The binder covers a largely helical surface of nucleoside 2-deoxyribosyltransferase from the Rhizobium/Agrobacterium group, where aromatic and other nonpolar side chains lie among charged ones. It is a minibinder of 63 residues. All structures and binding changes described here are computed, and none comes from a lab measurement.

Target sequence: MDINEAAKDNFQDETEQPLIFVGGPIQHAIVGSGMVERAESPIRKIHFMVQTFDFPFVSAHVAEAFGEMTNSFSPDEVTHRDYNWMRQCNLFMAVLPSDEDGRLIRTDGTHIELGWAAALGKPIIILAHSDAHSQLSHLVKGLSTVANCAIVPLERVVERSEILRQAIVDRLGAGGFAKREELIEN

Starting binder: MFYAIYFLLDFNMSDEELLDFLESMLNDAKESGDDNPERLERLLRLLEEFKERMERDSDDDDR

Computed backbone of the complex, before any changes:
């Protein structure tokens, strides 16, 4: 009797869609009453893409109206909310945009969430501009040595959304659960 | 449908940029090996509705 064969059958019976937790800067991306445009445009496009791929998702951007309601939440509420989302999710997606000078926008919270995702064994996608890759910390660049993680060029995803869809499918197949008939067979 | 587009409409993206983005999404969906007819239909309707809005707004401004 092979225990591994029984585990494979459980994946076929899964009825819930994989939940994606989309993270990225909010506090340090705000300029005046709005977000920095180079950061906001990709973040909004990623949310649109995930929605049109029909994955359920949660994000601080949606919960806080892309910055309009950020001051309505206490640190305790945000931390509790994001940790609960992290425990629930099947994949963490960190959007790490750069500003107009090509500098990564500070987001201490997203880096804490990357650590949570790695420790909890969640598949991870990091979306960062290619020319800002050298600015990522050593622990982010090396995250794939200890986690199911891929770093994907943000500008390429914005230009071609299939890159993101395939990255999601690949990560879910490698480190989570996958329904072969619902994910990619081609 | 309007729910997904909400992520884009409350934002300083030009009409041309939004049109280009919607067209790229449609092309990607057609080219993917994971064909979802409902997603394609939603993207087609979004694109058509947006083009109609651009034509109406242009007519109001210019003439």
């Amino acid at each position: 009797m092979d225990i591994n064969e029984a585990a494979k059958d459980n994946f076929q019976d899964e009825t819930e869609q994989p939940l994606i937790f989309v993270g990225g800067p909010i506090q340090h991306a705000i300029v005046g009453s709005g977000m920095v445009e180079r950061a906001e445009s990709p973040i909004r496009k990623i949310h649109f893409m995930v929605q049109t791929f029909d994955f359920p998702f949660v994000s601080a951007h949606v919960a806080e109206a892309f910055g309009e309601m950020t001051n309505s939440f206490s640190p305790d509420e945000v931390t509790h909310r994001d940790y609960n989302w992290m425990r629930q999710c099947n994949l963490f997606m960190a959007v790490l945009p750069s500003d107009e000078d090509g500098r990564l926008i500070r987001t201490d919270g997203t880096h804490i969430e990357l650590g949570w995702a790695a420790a909890l064994g969640k598949p991870i996608i990091i979306l960062a501009h290619s020319d800002a890759h050298s600015q990522l910390s050593h622990l982010v660049k090396g995250l794939s040595t200890v986690a199911n993680c891929a770093i994907v060029p943000l500008e390429r995803v914005v230009e071609r959304s299939e890159i993101l869809r395939q990255a999601i499918v690949d990560r879910l197949g490698a480190g989570g659960f996958a329904k072969r008939e619902e994910l990619i067979e081609n | 449908m309007f729910y997904a587009i909400y992520f884009l409409l409350d934002f300083n993206m030009s009409d041309e940029e939004l049109l280009d983005f919607l067209e790229s999404m449609l092309n990607d969906a057609k080219e993917s090996g994971d064909d979802n007819p409902e997603r394609l239909e939603r993207l087609l309707r979004l694109l058509e509705e947006f083009k109609e809005r651009m034509e109406r707004d242009s007519d109001d401004d210019d003439r």

At the start, the binder's N-terminal loop lies along target R44, H47, F48 and Q51. Its first helix runs across target F48 and M49 toward S161, and its second meets target T52, F53 and D54. Each step makes replacements in the reference, the best binder so far.

Step 1 is M13Y/R39L/R42H. Binder M13, in the loop, rests on target K45. In helix 2, R39 lies against target T52 and F53 near the like-charged R165, and R42 forms a salt bridge with target D54. Following these replacements, predicted binding is reduced. The variant cannot be placed reliably, so loss of the salt bridge is only a possible cause.

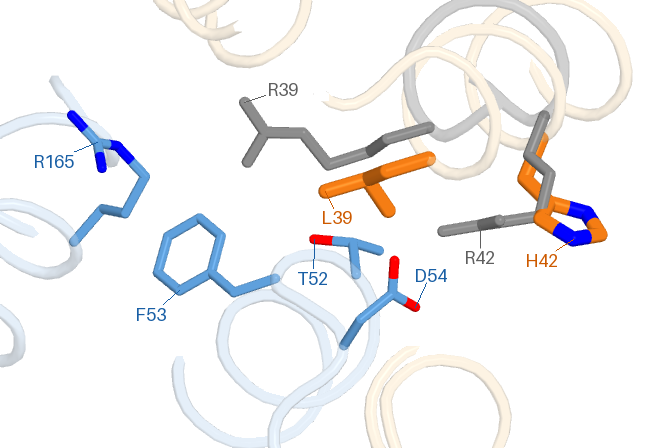
R39L and R42H overlaid on the reference pose near target T52, F53, D54 and R165, with old side chains gray, new ones orange and target residues blue. In every panel, a dashed line is a polar contact in that particular model; the text follows the consensus of the predictions, so the two can differ.

Step 2, F7M/L8N/F11Y, alters the loop. Binder F7 contacts target H47, Q51, F57, V62 and F66, L8 contacts target R44, K45 and F48, and F11 contacts target S41 and R44. In silico, the set should lower affinity. No dependable pose emerges, but removing an aromatic ring and making a leucine polar may weaken nonpolar packing.

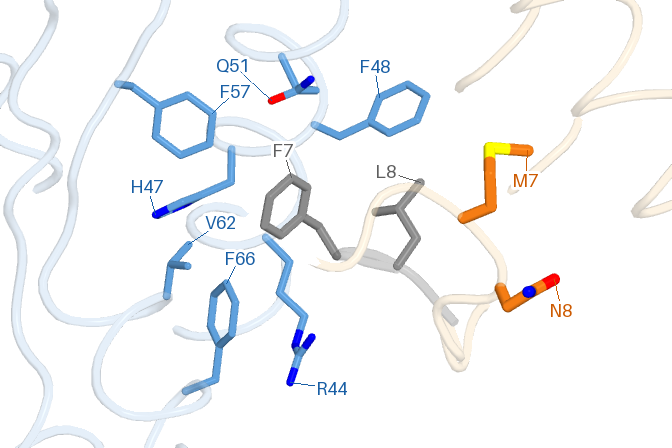
F7M and L8N overlaid on the reference pose among target R44, H47, F48, Q51, F57, V62 and F66.

Step 3 is A4V/F11W/N36D, all in loops. Binder A4 sits against target F48 and Q51, F11 against target S41 and R44, and N36 grazes target D54. Judged against the reference, the set confers diminished predicted binding. The new contacts are uncertain, though the larger valine or tryptophan might crowd the loop.

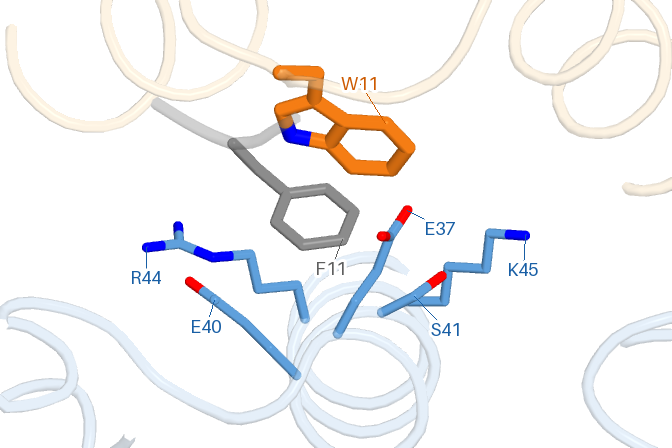
F11W overlaid on the reference pose beside target S41, R44 and K45.

Step 4 is L22R/D28F/R39S. In helix 1, L22 touches target F48, while D28 touches target R160 and hydrogen-bonds to S161. Binder R39 lies on target T52 and F53. Next to the reference, this variant is predicted to bind worse. Its placement is unresolved. A charge beside target F48 and the loss of aspartate's hydrogen bonds are both plausible costs.

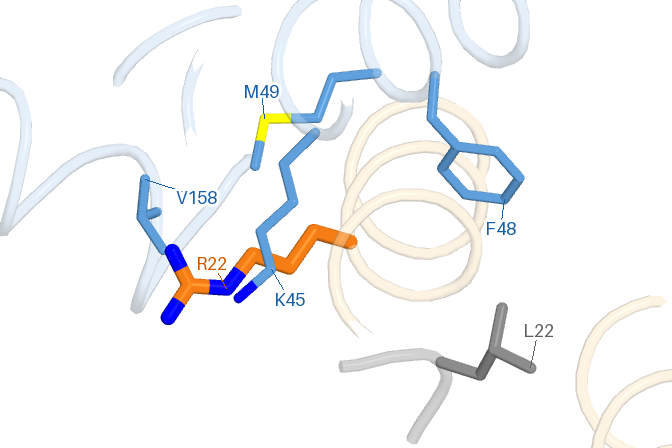
L22R overlaid on the reference pose near target K45, F48, M49 and V158.

Step 5 is N12G/F21L/R39L. Loop residue N12 brushes target E37, F21 in helix 1 covers target K45, F48 and M49, and R39 sits near the positive target R165. Following these replacements, predicted binding is greatly enhanced, and the variant becomes the reference.

Binder G12 now skims target R44, L21 retains target K45 and F48, and L39 rests on target F53. The pose also shifts: binder F11 takes over from F7 the backbone hydrogen bond to target R44, and gains contact with target H47 and F48. A flexible glycine and a smaller side chain at 21 may let the loop reseat, while L39 may relieve charge repulsion. No single replacement can be credited, and R39L was also in the losing set of step 1.

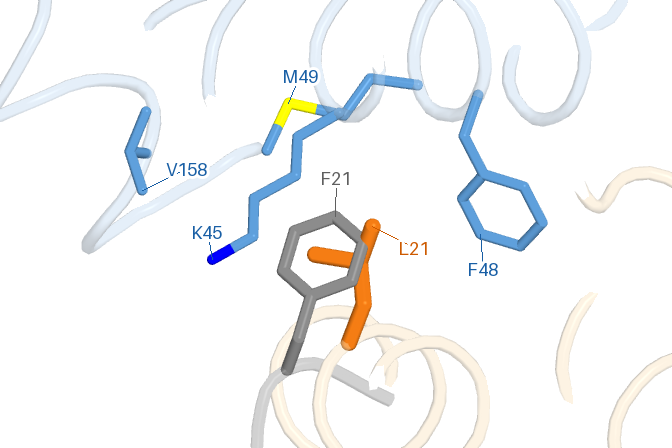
F21L beside target K45, F48, M49 and V158.

Step 6 is L21H/A29S/N36Y. Binder L21 leans on target K45 and F48, whereas A29 and N36 only just reach target E162 and R165, respectively. In silico, the set should lower affinity sharply. There is no trustworthy pose, but a polar histidine may be a poor partner for target F48.

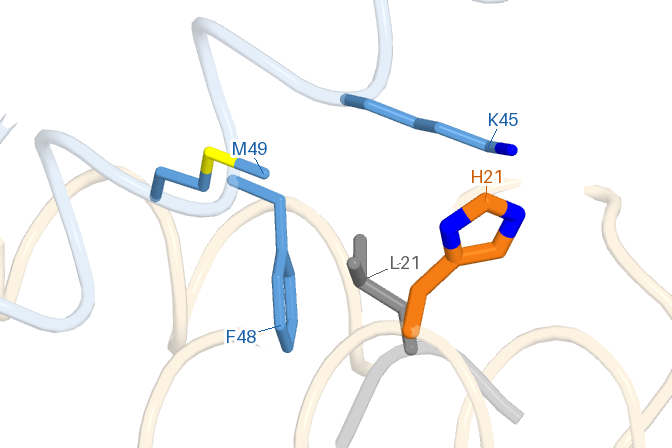
L21H overlaid on the reference pose beside target K45, F48 and M49.

Step 7 is F11L/E17M/R42L. Binder F11 now nestles among target H47, F48, Q51, F57, V62 and F66. Binder E17 is near the like-charged target E37, and R42 bonds to target D54 and the T52 backbone. Judged against the reference, the set confers greatly diminished predicted binding. With no firm pose, one can only infer that leucine underfills the aromatic site or that the arginine's polar bonds are missed.

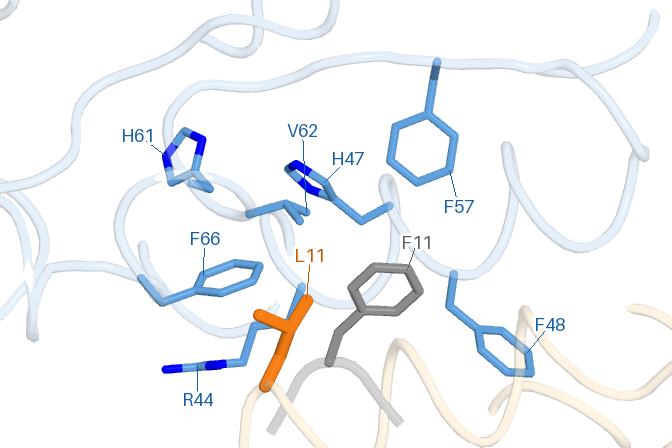
F11L overlaid on the reference pose among target H47, F48, F57, V62 and F66.

Step 8 is M13H alone, at a loop methionine lying across target R44, K45 and F48. Next to the reference, the variant is expected to bind far worse. Its contacts cannot be assigned. Flexible methionine probably fits the target's ring and long aliphatic stems better than a rigid, polar imidazole does.

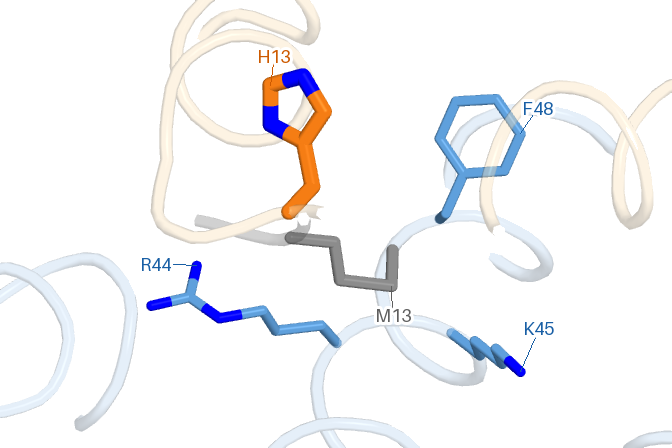
M13H beside target R44, K45 and F48.

Step 9 is D28S. The binder's aspartate touches target R160 and E162 and hydrogen-bonds to the side chain and backbone of S161. Following the replacement, modelled binding is enhanced, and S28 is carried forward. Serine hydrogen-bonds to the backbone of both target S161 and E162, although binder E31 loses its salt bridge to target R160. A small neutral hydroxyl likely fits this backbone without bringing negative charge next to target E162.

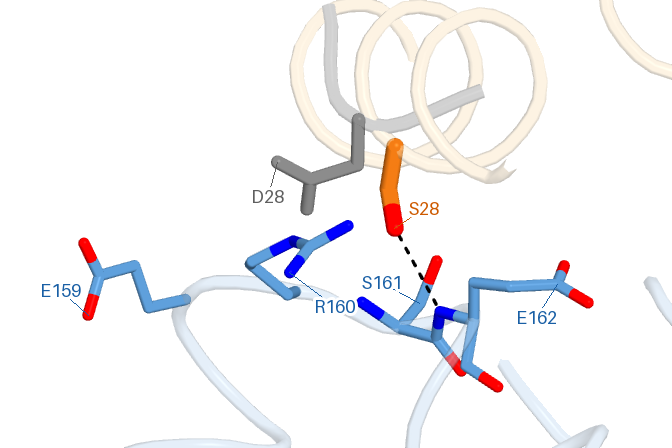
D28S beside target E159, R160, S161 and E162.

Step 10 is F11S/S28W/A29K. Binder F11 occupies the site around target F57, S28 holds the backbone of target S161 and E162, and A29 grazes that glutamate. In silico, the set should lower affinity greatly. No reliable pose results. Serine probably leaves the aromatic site empty, and tryptophan cannot reproduce a small hydroxyl's bonding.

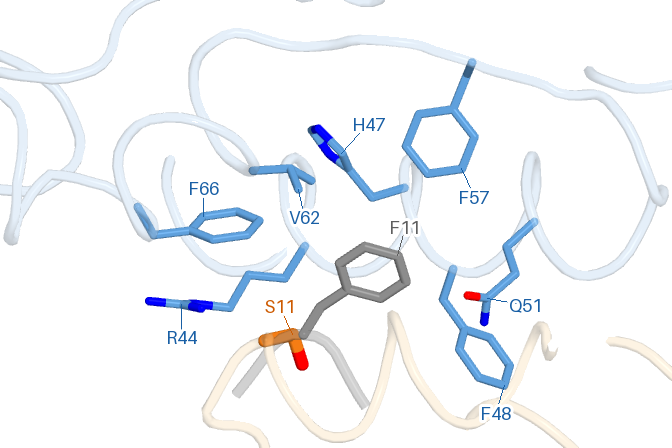
F11S overlaid on the reference pose among target H47, F48, Q51, F57, V62 and F66.

Step 11 is L8I/N36W/L39W. Binder L8 touches target Q51, N36 brushes target R165, and L39 meets target F53. Judged against the reference, the set confers much weaker predicted binding. The geometry is uncertain, but two tryptophans may be too bulky for this edge of the site.

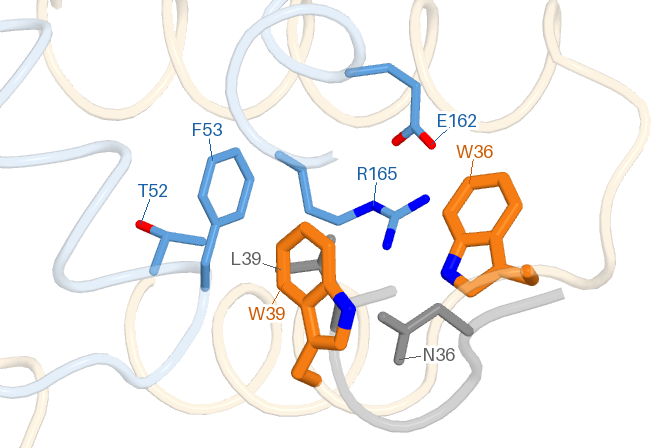
L39W and N36W near target T52, F53, E162 and R165.

Step 12 is M13I/S28D/L39M. Binder M13 spans target R44, K45 and F48, S28 bonds to the backbone of target S161 and E162, and L39 contacts target F53. Next to the reference, the variant is predicted to bind worse. In a shifted pose, I13 keeps the same partners, M39 adds target T52, and L8 leaves target Q51. Binder D28 and E31 both form salt bridges with target R160, but the bond to the target E162 backbone is gone. That loss may contribute, in line with step 9.

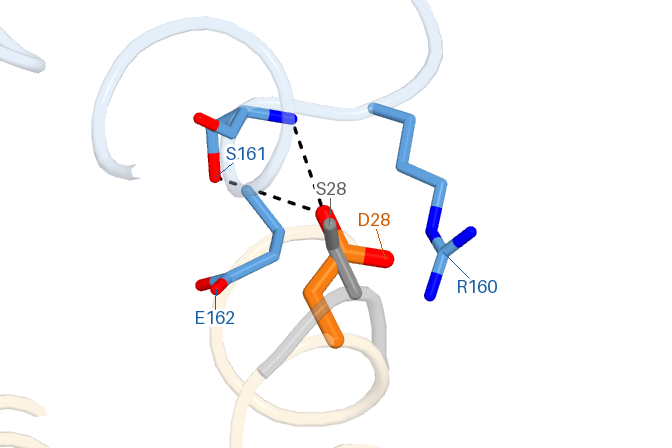
S28D beside target R160, S161 and E162.

Step 13 is F7V/L22Y/D35P. Loop residues F7 and D35 have no persistent target contact in the reference, and L22 rests on target F48. Following these replacements, predicted binding is enhanced, and all three are kept. Binder Y22 still meets target F48, while V7 and P35 make no lasting contact, so the contacts do not explain the gain. Aromatic packing or a loop stiffened by proline could contribute.

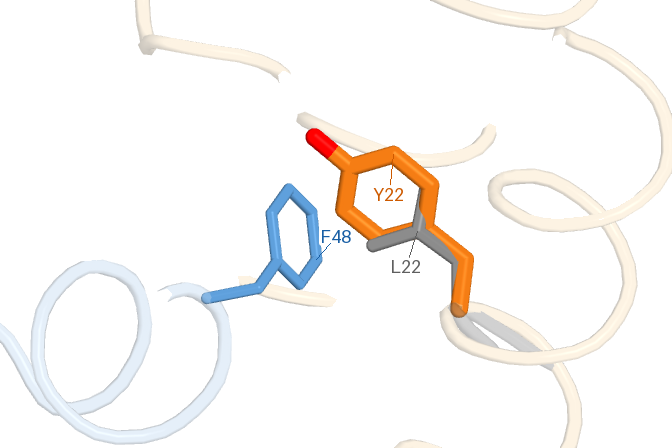
L22Y beside target F48.

Step 14 is D62G, in the binder's C-terminal tail, which has no stable hold on the target at this position. In silico, it should leave affinity about the same, and the reference stands. Glycine finds no regular partner either, which probably explains the indifference.

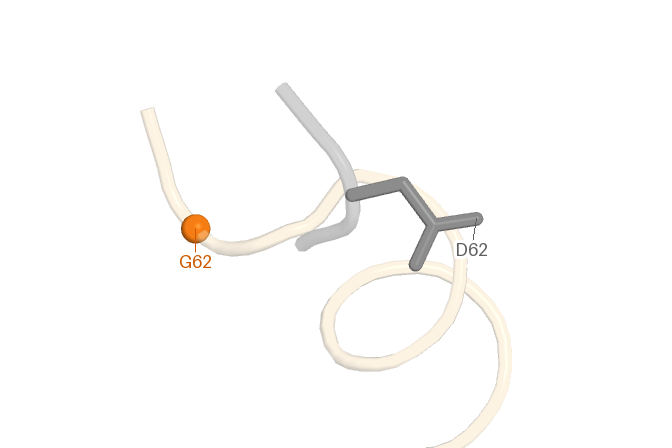
D62G, with the old binder overlaid on the new pose and no target residue near enough to draw.

Step 15 is Y22L/S28D/N36D. Binder Y22 lies on target F48, S28 bonds to the backbone of target S161 and E162, and N36 skims target R165. Judged against the reference, the set confers diminished predicted binding. Binder L22 and D36 keep those partners and L39 gains target T52, but D28 again lacks the bond to the target E162 backbone. This fits a preference for serine, though the other replacements may share the cost.

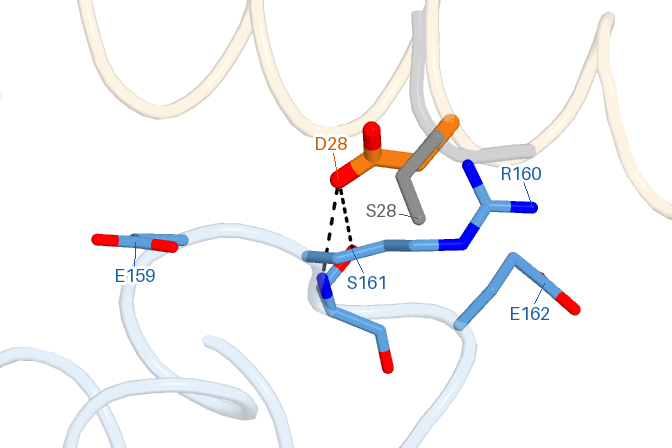
S28D beside target E159, R160, S161 and E162.

Step 16 is M25L. From helix 1, this methionine reaches target F48, M49, T52, F53 and S161. Next to the reference, the variant is predicted to bind far worse. It has no well-defined pose. Both side chains are nonpolar, so shape is the likely issue: shorter, branched leucine may not fit where methionine extends.

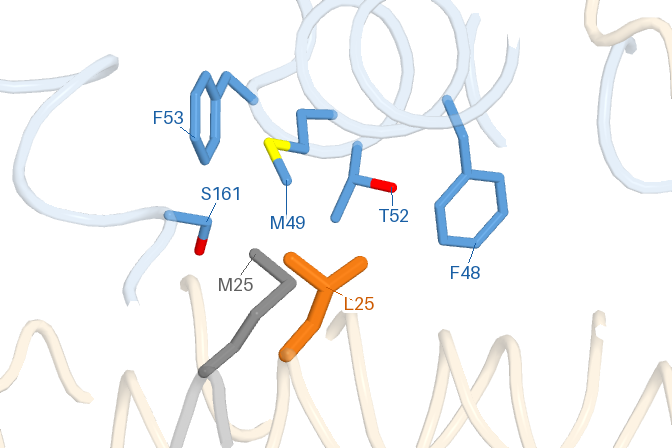
M25L beside target F48, M49, T52, F53 and S161.

The best design is the step 13 variant, which carries F7V/N12G/F21L/L22Y/D28S/D35P/R39L and is predicted to bind far better than the starting binder.

Final binder: MFYAIYVLLDFGMSDEELLDLYESMLNSAKESGDPNPELLERLLRLLEEFKERMERDSDDDDR

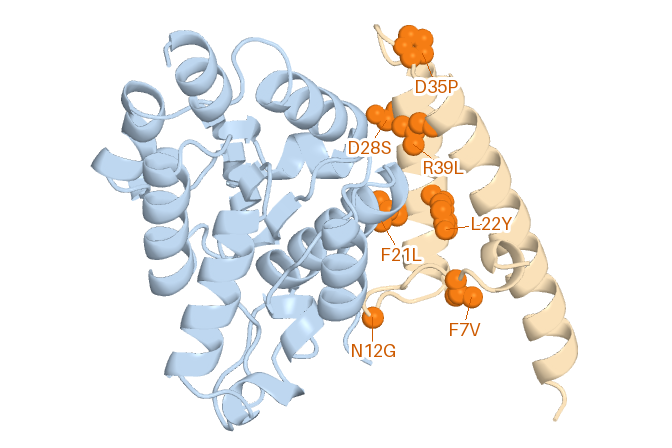
The whole final complex, with the target pale blue, the binder pale orange and side chains that differ from the start as orange spheres.

The predictions favor a binder that surrounds target F48 with nonpolar side chains and hydrogen-bonds to the backbone of target S161 and E162. Single replacements give the clearest support, for flexible methionines at binder positions 13 and 25 and a small neutral serine at 28. Combined replacements suggest phenylalanine at 11 for the site lined by target H47, F57, V62 and F66, with glycine beside it at 12. They also point to leucine at 21 and tyrosine at 22 against target F48, leucine at 39 against target F53, and arginine at 42 by target T52 and D54. The predictions disfavor histidine at 13, leucine at 25 and aspartate at 28. Less certainly, they argue against shrinking binder F11, putting histidine or arginine against target F48 from helix 1, and placing bulky aromatics at binder positions 28, 36 or 39.